# Editing a nanobody against a GntR-type protein

The target is an HTH gntR-type domain-containing protein from Eubacteriales.

Target sequence: MIALDFQSRVPIYEQLVNGIIRLRILGVLTPDEQLPAVRSLAVTLAINPNTVQKAYQLLEEQQIIYSLPGKGSFIKPLENQKLLEMKETSERLKKAAVNAFEKGLPLGESLQIIHEAYERGMKYD

Starting nanobody, numbered sequentially along the chain: EVQLVESGGGLVQAGESLRLSCAASGSLFSLATMGWYRQPPGKQREGVAAINGRGIIHYAESVKGRFAISKANAKNTVYLQMNSLRPEDTAVYYCKVSQQLIIYWGQGTQVTVSS

Folding the sequences together gives this model.
Amino acid sequence: MIALDFQSRVPIYEQLVNGIIRLRILGVLTPDEQLPAVRSLAVTLAINPNTVQKAYQLLEEQQIIYSLPGKGSFIKPLENQKLLEMKETSERLKKAAVNAFEKGLPLGESLQIIHEAYERGMKYD
Amino acid sequence: EVQLVESGGGLVQAGESLRLSCAASGSLFSLATMGWYRQPPGKQREGVAAINGRGIIHYAESVKGRFAISKANAKNTVYLQMNSLRPEDTAVYYCKVSQQLIIYWGQGTQVTVSS
Repeated sequence: MIALDFQSRVPIYEQLVNGIIRLRILGVLTPDEQLPAVRSLAVTLAINPNTVQKAYQLLEEQQIIYSLPGKGSFIKPLENQKLLEMKETSERLKKAAVNAFEKGLPLGESLQIIHEAYERGMKYD
Repeated sequence: EVQLVESGGGLVQAGESLRLSCAASGSLFSLATMGWYRQPPGKQREGVAAINGRGIIHYAESVKGRFAISKANAKNTVYLQMNSLRPEDTAVYYCKVSQQLIIYWGQGTQVTVSS
């Protein structure tokens, strides 16, 4: 289930995008699975429909979902190589986090390192 | 809310077949995705097969050609026909239903394949 944090500084639409991507990477959402209608999901999550619409637009631009006019939005089948790369990258991050825990790096410092790494990637990409 | 009841697990010899059933009750959309996952001993849960509301089917590579998923819409039931079973197919098999980004899991049914 997608959980939203209304006290987070991360915009709600971005939390929704990231949540759907995570479920896709974990294999919980399957290819061609239908997503809820924008208004239906907005009611379920108690958020503005425009926020859901923005999240779906970003997901489509990122090739995570596709739309069929009059029928809705669906999980896009990813190329096997892209899916494998996402899974491999996630596993490497998990292994690094386990090692950091074993070496005594505090969780808060680990999270800050990841946050800063993503900010640098977005700034210079 | 959706409740899931699995059946059909058991102990079989390598090369034999089993058919798993999962009946869904409650408010199930016709467009729900239904599927099967398994958790082998000491390993993470992995996807086995899924069928979406449009009838599109996906299989894990390790089971293609041996397992078949099907759905009886009138009964809100999904089936997994498992043929040519191998010891490595030994796992707890879970039914999954996904609708409206809400995920429902069954309690699981044990499948054990002896050599």

All structures and effects here are computed predictions, not measurements.

Trial 1. The changes are p.Ser98Asn, p.Gln100Val and p.Leu101Met, in the binder's CDR3 loop. Ser98 hydrogen-bonds to target Glu33, Gln100 rests on target Pro36, and Leu101 sits among target Ile20, Leu29, Pro36 and Leu41. Together they render the binder less potent in predicted binding. No reliable pose emerges, though a lost hydrogen bond or a disturbed hydrophobic fit could be responsible. The starting design remains the current lead.

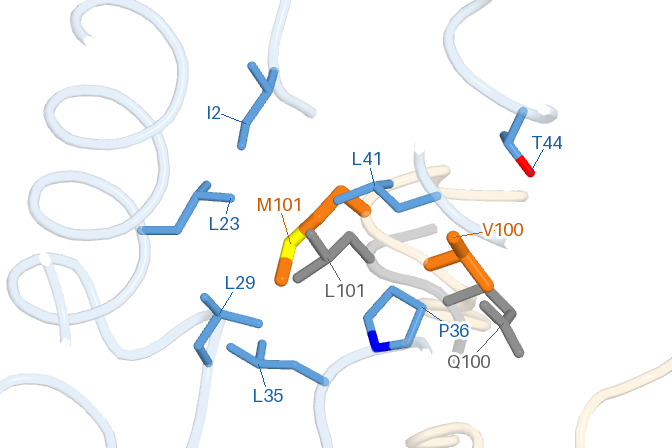
The changes p.Leu101Met and p.Gln100Val, with old side chains in gray, new ones in orange, and target residues including Leu29, Pro36 and Leu41 in blue. Each close-up shows one of several predicted models, with close polar atoms joined by dashes; a bond that most other predictions lack is treated as absent in the text.

Trial 2. The pair p.Ser98Gly and p.Leu101Pro replaces the serine bonded to target Glu33 and the leucine in the target's hydrophobic patch. Introducing them is predicted to lower binding, and neither is kept. The variant cannot be placed with confidence. Proline is shorter than leucine and restricts the backbone, so it may cover the patch poorly.

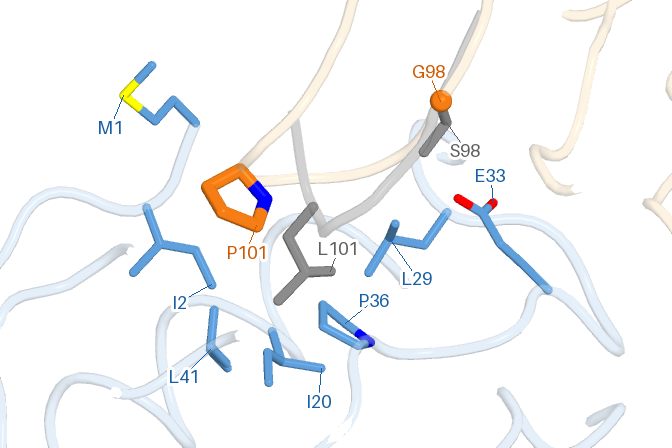
The changes p.Leu101Pro and p.Ser98Gly, overlaid on the earlier pose, near target Leu29, Glu33 and Leu41.

Trial 3. Next come p.Phe29Ser and p.Gln100Asn. Binder Phe29, in CDR1, has no consistent contact with the target, while Gln100 lies against target Pro36. Predicted affinity is retained, and the current lead stays. Asn100 still reaches Pro36, which suggests that a shorter amide is enough for this contact, and Ser29 finds no regular partner either.

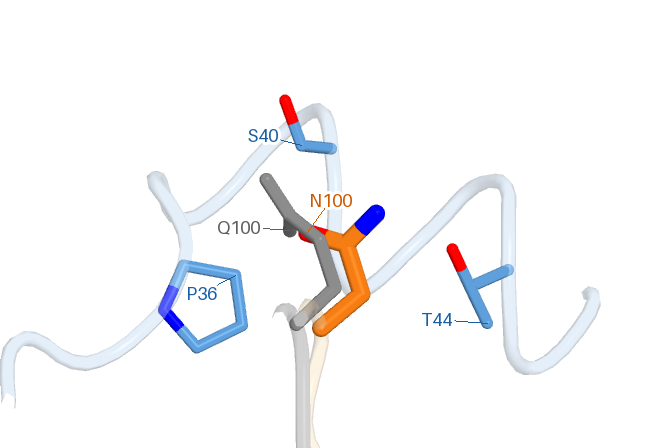
The change p.Gln100Asn beside target Pro36, Ser40 and Thr44.

Trial 4. This trial combines p.Leu31Thr in CDR1 with p.Arg54Ile in CDR2. Leu31 only grazes target Gln34, while Arg54 hydrogen-bonds to target Tyr66 and leans on target Phe74. The pair renders the binder far more potent in predicted binding, and the variant becomes the current lead. Thr31 packs against Gln34, and Ile54 keeps the Phe74 contact without the Tyr66 bond. New hydrogen bonds join binder Thr33 to the backbone of target Gln34, the binder's Gly53 backbone to Gln34, and binder Gln100 to the backbone of target Ser40. Binder His58 loses its bond to the target's Pro31 backbone. The smaller side chains may let the loops settle closer, with isoleucine suiting the aromatic ring, but neither change can be credited alone.

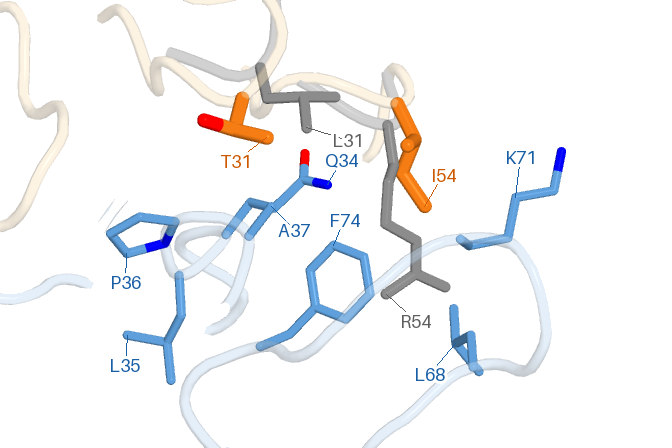
The changes p.Arg54Ile and p.Leu31Thr near target Gln34, Lys71 and Phe74, with the old binder overlaid on the new pose.

Trial 5. The changes are p.Thr33Val, p.Ile56Leu and p.Gln100Pro. Binder Thr33 touches target Glu33 and bonds to the Gln34 backbone, Ile56 rests on target Asp32, and Gln100 touches target Pro36 while bonding to Ser40 and Thr44. Introducing the three is expected to lower binding sharply, so they are dropped. The pose is uncertain, but valine and proline cannot supply the side-chain hydrogen bonds of threonine and glutamine, a plausible cost.

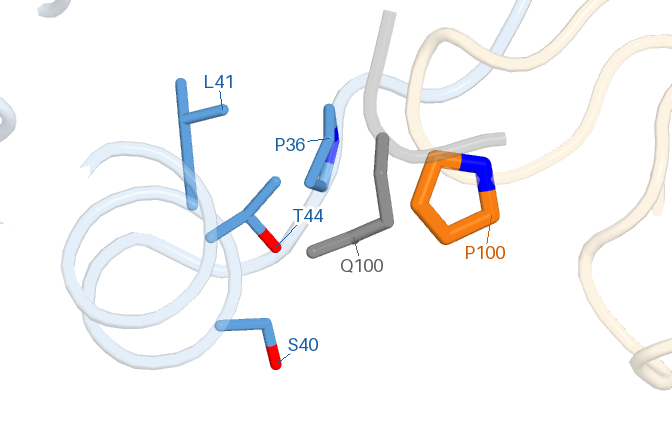
The change p.Gln100Pro beside target Pro36, Ser40, Leu41 and Thr44.

Trial 6. On its own, p.Ser98Gly removes the binder hydroxyl that bonds to target Glu33. Predicted affinity stays about level with the current lead, and the change is not adopted. Gly98 scarcely reaches Glu33, so that bond appears dispensable. This points toward the proline as the problem in trial 2, although the background differs.

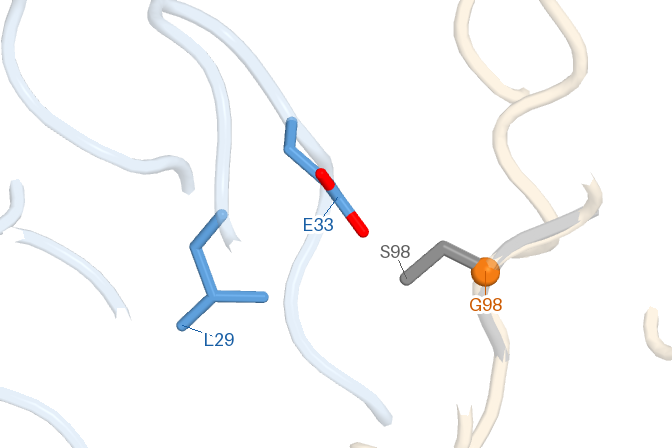
The change p.Ser98Gly beside target Leu29 and Glu33.

Trial 7. Here p.Ser98Gly comes with p.His58Asn and p.Ile102Val. Ser98 bonds to target Glu33, His58 in CDR2 lies on target Pro31, and Ile102 in CDR3 brushes target Met1. The set renders the binder more potent in predicted binding, and all three are carried forward. Asn58 hydrogen-bonds to target Asp32, Gly98 and Val102 make only glancing contacts, and binder Gln100 loses its bond to the target's Ser40 backbone. An amide donating to a carboxylate is a likely source of the gain, though no variant isolates it.

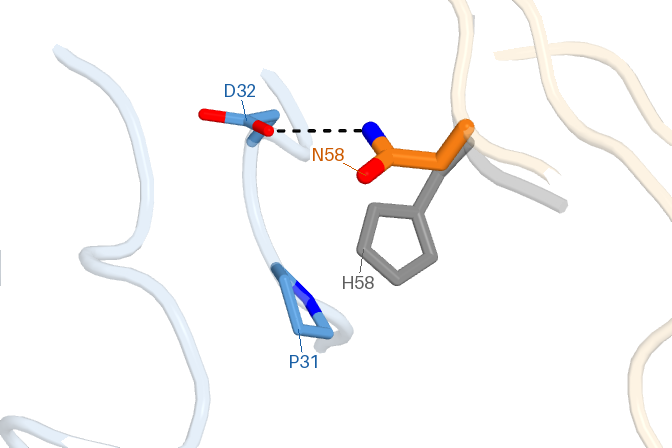
The change p.His58Asn beside target Pro31 and Asp32.

Trial 8. The changes are p.Gly53Ser, p.Asn58Gly and p.Gly98Lys. The two glycines skim target Gln34 and Glu33, respectively, and Asn58 bonds to target Asp32. Introducing them is predicted to lower binding greatly, and the current lead stands. There is no dependable pose to inspect. Glycine at 58 cannot make the side-chain bond, and lysine at 98 may be too long, even with an acidic target residue nearby.

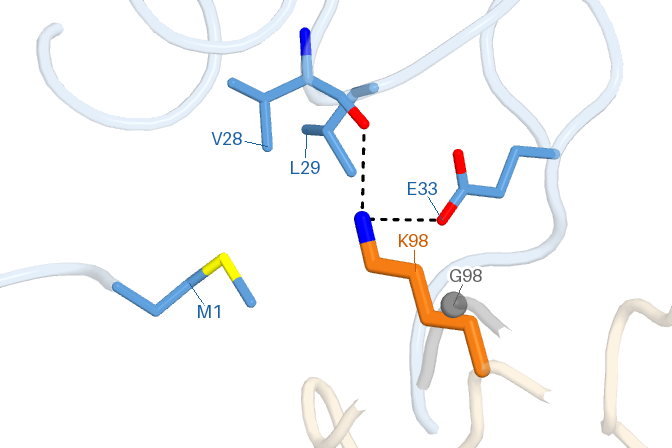
The change p.Gly98Lys near target Val28, Leu29 and Glu33.

Trial 9. This trial makes p.Asn52Lys, p.Asn58Trp and p.Lys96Met. Both CDR2 asparagines hydrogen-bond to target Asp32, with Asn52 reaching its backbone, while Lys96 in CDR3 forms a salt bridge with target Glu33. Predicted affinity is much diminished versus the current lead, which stays. The new contacts are unresolved, but two large side chains could both crowd Asp32 and break its bonds to the binder.

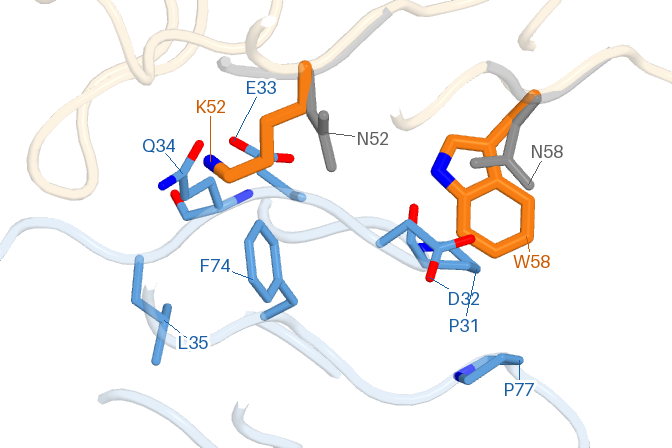
The changes p.Asn52Lys and p.Asn58Trp, overlaid on the earlier pose, near target Pro31, Asp32 and Glu33.

Trial 10. The pair p.Asn52Leu and p.Gln100Trp replaces two binder amides, one bonded to the target's Asp32 backbone and the other to target Ser40 and Thr44. It renders the binder far less potent in predicted binding and is discarded. No convincing complex results. Both sites may need polar partners more than extra hydrophobic surface, though their effects cannot be separated.

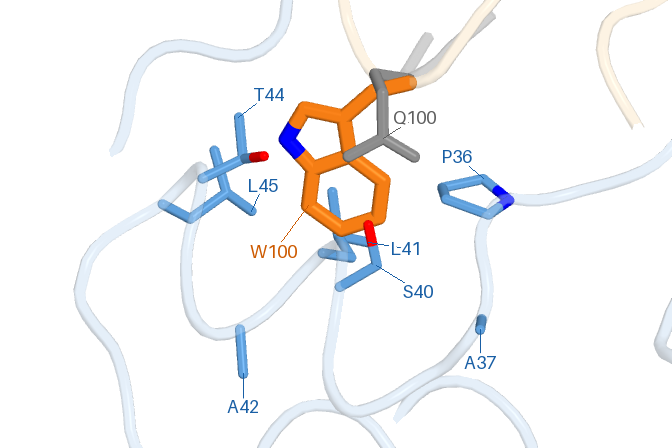
The change p.Gln100Trp, overlaid on the earlier pose, near target Pro36, Ser40 and Thr44.

Trial 11. Next are p.Thr33Asn, p.Lys96Pro and p.Leu101Met. Binder Thr33 bonds to the target's Gln34 backbone, Lys96 pairs with target Glu33, and Leu101 nestles among target Ile2, Ile20, Leu29, Pro36 and Leu41. Introducing these is expected to lower binding steeply, and none is kept. With the pose in doubt, one possibility is that proline distorts the base of CDR3. Methionine at 101 also features in trial 1, again alongside other changes.

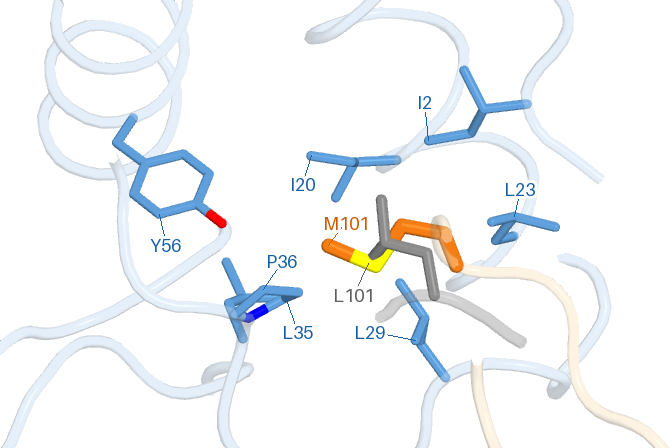
The change p.Leu101Met among target Ile2, Ile20, Leu29 and Pro36.

Trial 12. The changes p.Ile54Val and p.Asn58Leu both fall in CDR2. Ile54 lies against target Lys71 and Phe74, and Asn58 bonds to target Asp32. Modelled affinity falls far below that of the current lead, which is retained. The variant has no trustworthy placement. Valine may fall short of Phe74, while leucine would offer the charged Asp32 no hydrogen bond.

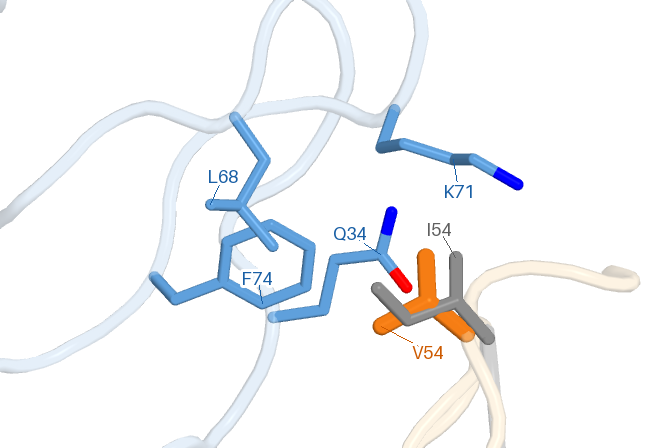
The change p.Ile54Val, overlaid on the earlier pose, near target Leu68, Lys71 and Phe74.

Trial 13. This trial combines p.Thr31Gln, p.Asn52Trp and p.Ile56Ala. Binder Thr31 touches target Gln34, while Asn52 and Ile56 both engage target Asp32. The set renders the binder much less potent in predicted binding and is left behind. Its contacts cannot be read reliably, but adding bulk at 52 while removing it at 56 probably spoils the fit around Asp32.

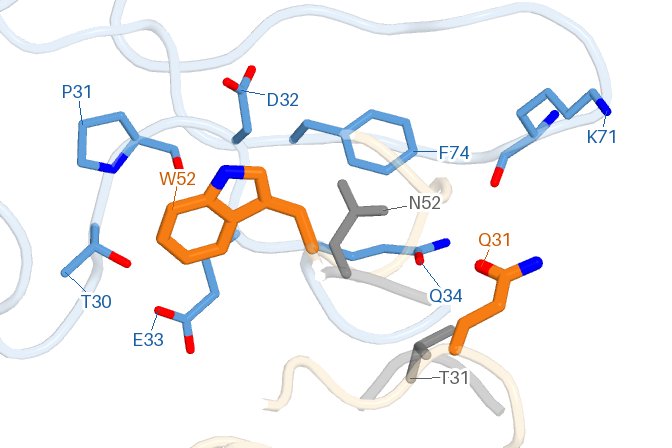
The changes p.Asn52Trp and p.Thr31Gln, overlaid on the earlier pose, near target Asp32, Gln34 and Phe74.

Trial 14. The changes are p.Thr31Arg, p.Asn52Tyr and p.Gly53Phe. Binder Thr31 rests on target Gln34, Gly53 grazes it, and Asn52 bonds to the target's Asp32 backbone. Introducing them is predicted to lower binding severely, so the current lead holds. No clear pose is found. All three side chains grow, which may keep the binder's loops from approaching the target.

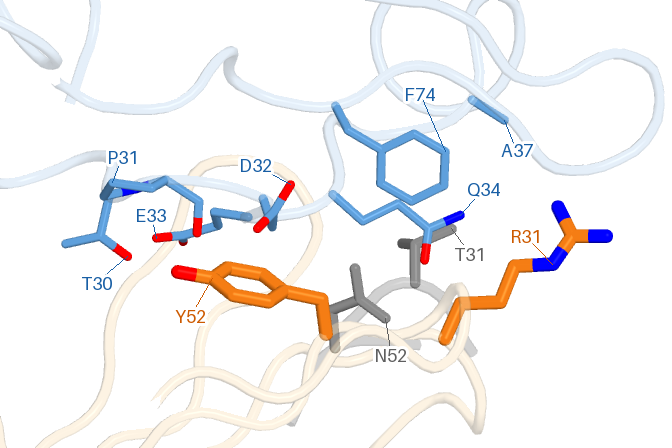
The changes p.Asn52Tyr and p.Thr31Arg, overlaid on the earlier pose, near target Asp32, Glu33 and Gln34.

Trial 15. The single change p.Lys96His replaces the binder lysine that forms a salt bridge with target Glu33. Predicted affinity improves, making this variant the current lead. His96 only brushes target Thr30. The salt bridge is gone, as are the bond from binder Gln100 to target Thr44 and the contact of binder Leu101 with target Ile20. These contacts do not explain the gain.

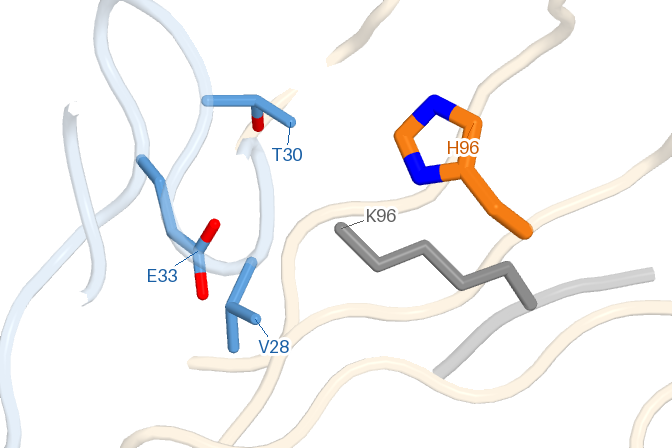
The change p.Lys96His near target Val28, Thr30 and Glu33.

Trial 16. The change p.Ile56Val trims one carbon from a CDR2 side chain that rests on target Asp32. It renders the binder far less potent in predicted binding and is not kept. The binder can no longer be positioned reliably. Isoleucine's exact shape may matter, which would also fit the losses in the sets containing leucine or alanine here.

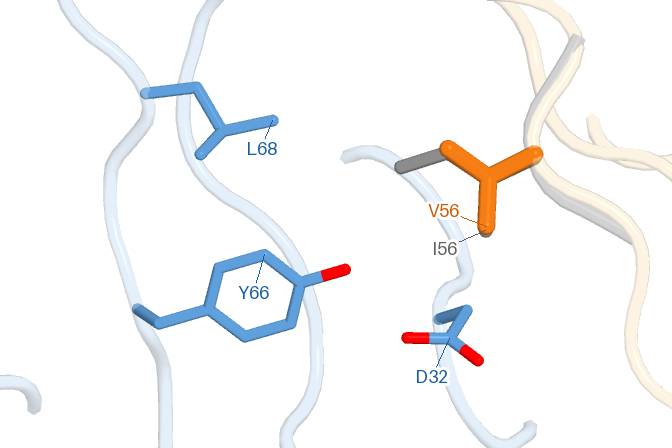
The change p.Ile56Val, overlaid on the earlier pose, near target Asp32, Tyr66 and Leu68.

The best design overall comes from trial 15 and carries p.Leu31Thr, p.Arg54Ile, p.His58Asn, p.Lys96His, p.Ser98Gly and p.Ile102Val. It is predicted to bind far better than the starting nanobody, with a confidently modelled interface.

Final sequence: EVQLVESGGGLVQAGESLRLSCAASGSLFSTATMGWYRQPPGKQREGVAAINGIGIINYAESVKGRFAISKANAKNTVYLQMNSLRPEDTAVYYCHVGQQLVIYWGQGTQVTVSS

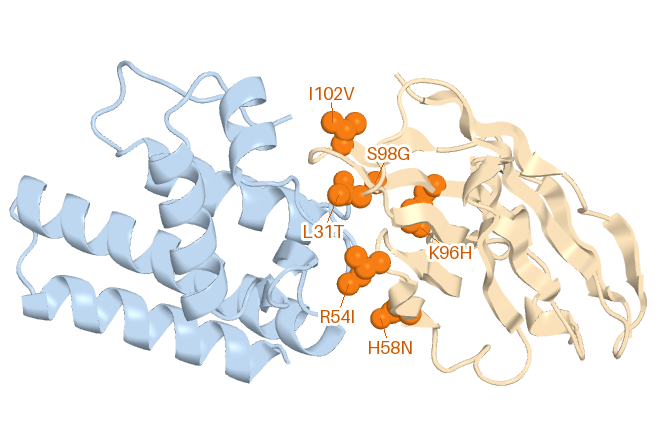
The whole final complex, with the target in pale blue, the binder in pale orange, and side chains that differ from the start as orange spheres.

The predictions favor a binder that meets the target's Asp32 to Gln34 stretch with compact polar side chains. Binder Asn52 and Asn58 hydrogen-bond to Asp32, while binder Thr31 and Thr33 lie against target Gln34 and Glu33. Two binder isoleucines complete this face: Ile54 on target Lys71 and Phe74, and Ile56 on target Asp32.

In CDR3, they favor Leu101 in the patch formed by target Ile2, Leu29, Pro36 and Leu41, and an amide at 100 beside target Pro36 and Ser40. Position 98 accepts serine or glycine, and histidine is preferred to lysine at 96. Binder Tyr37 and Ile103 also contact target Thr30 and Val28, respectively, but no trial varies them.

The clearest thing to avoid is shortening binder Ile56. The predictions also disfavor sets that put bulky residues at binder position 52, remove hydrogen bonding at 58, replace the amide at 100 with a hydrophobic side chain, or place proline at 96, 100 or 101, although none of those changes is tested alone.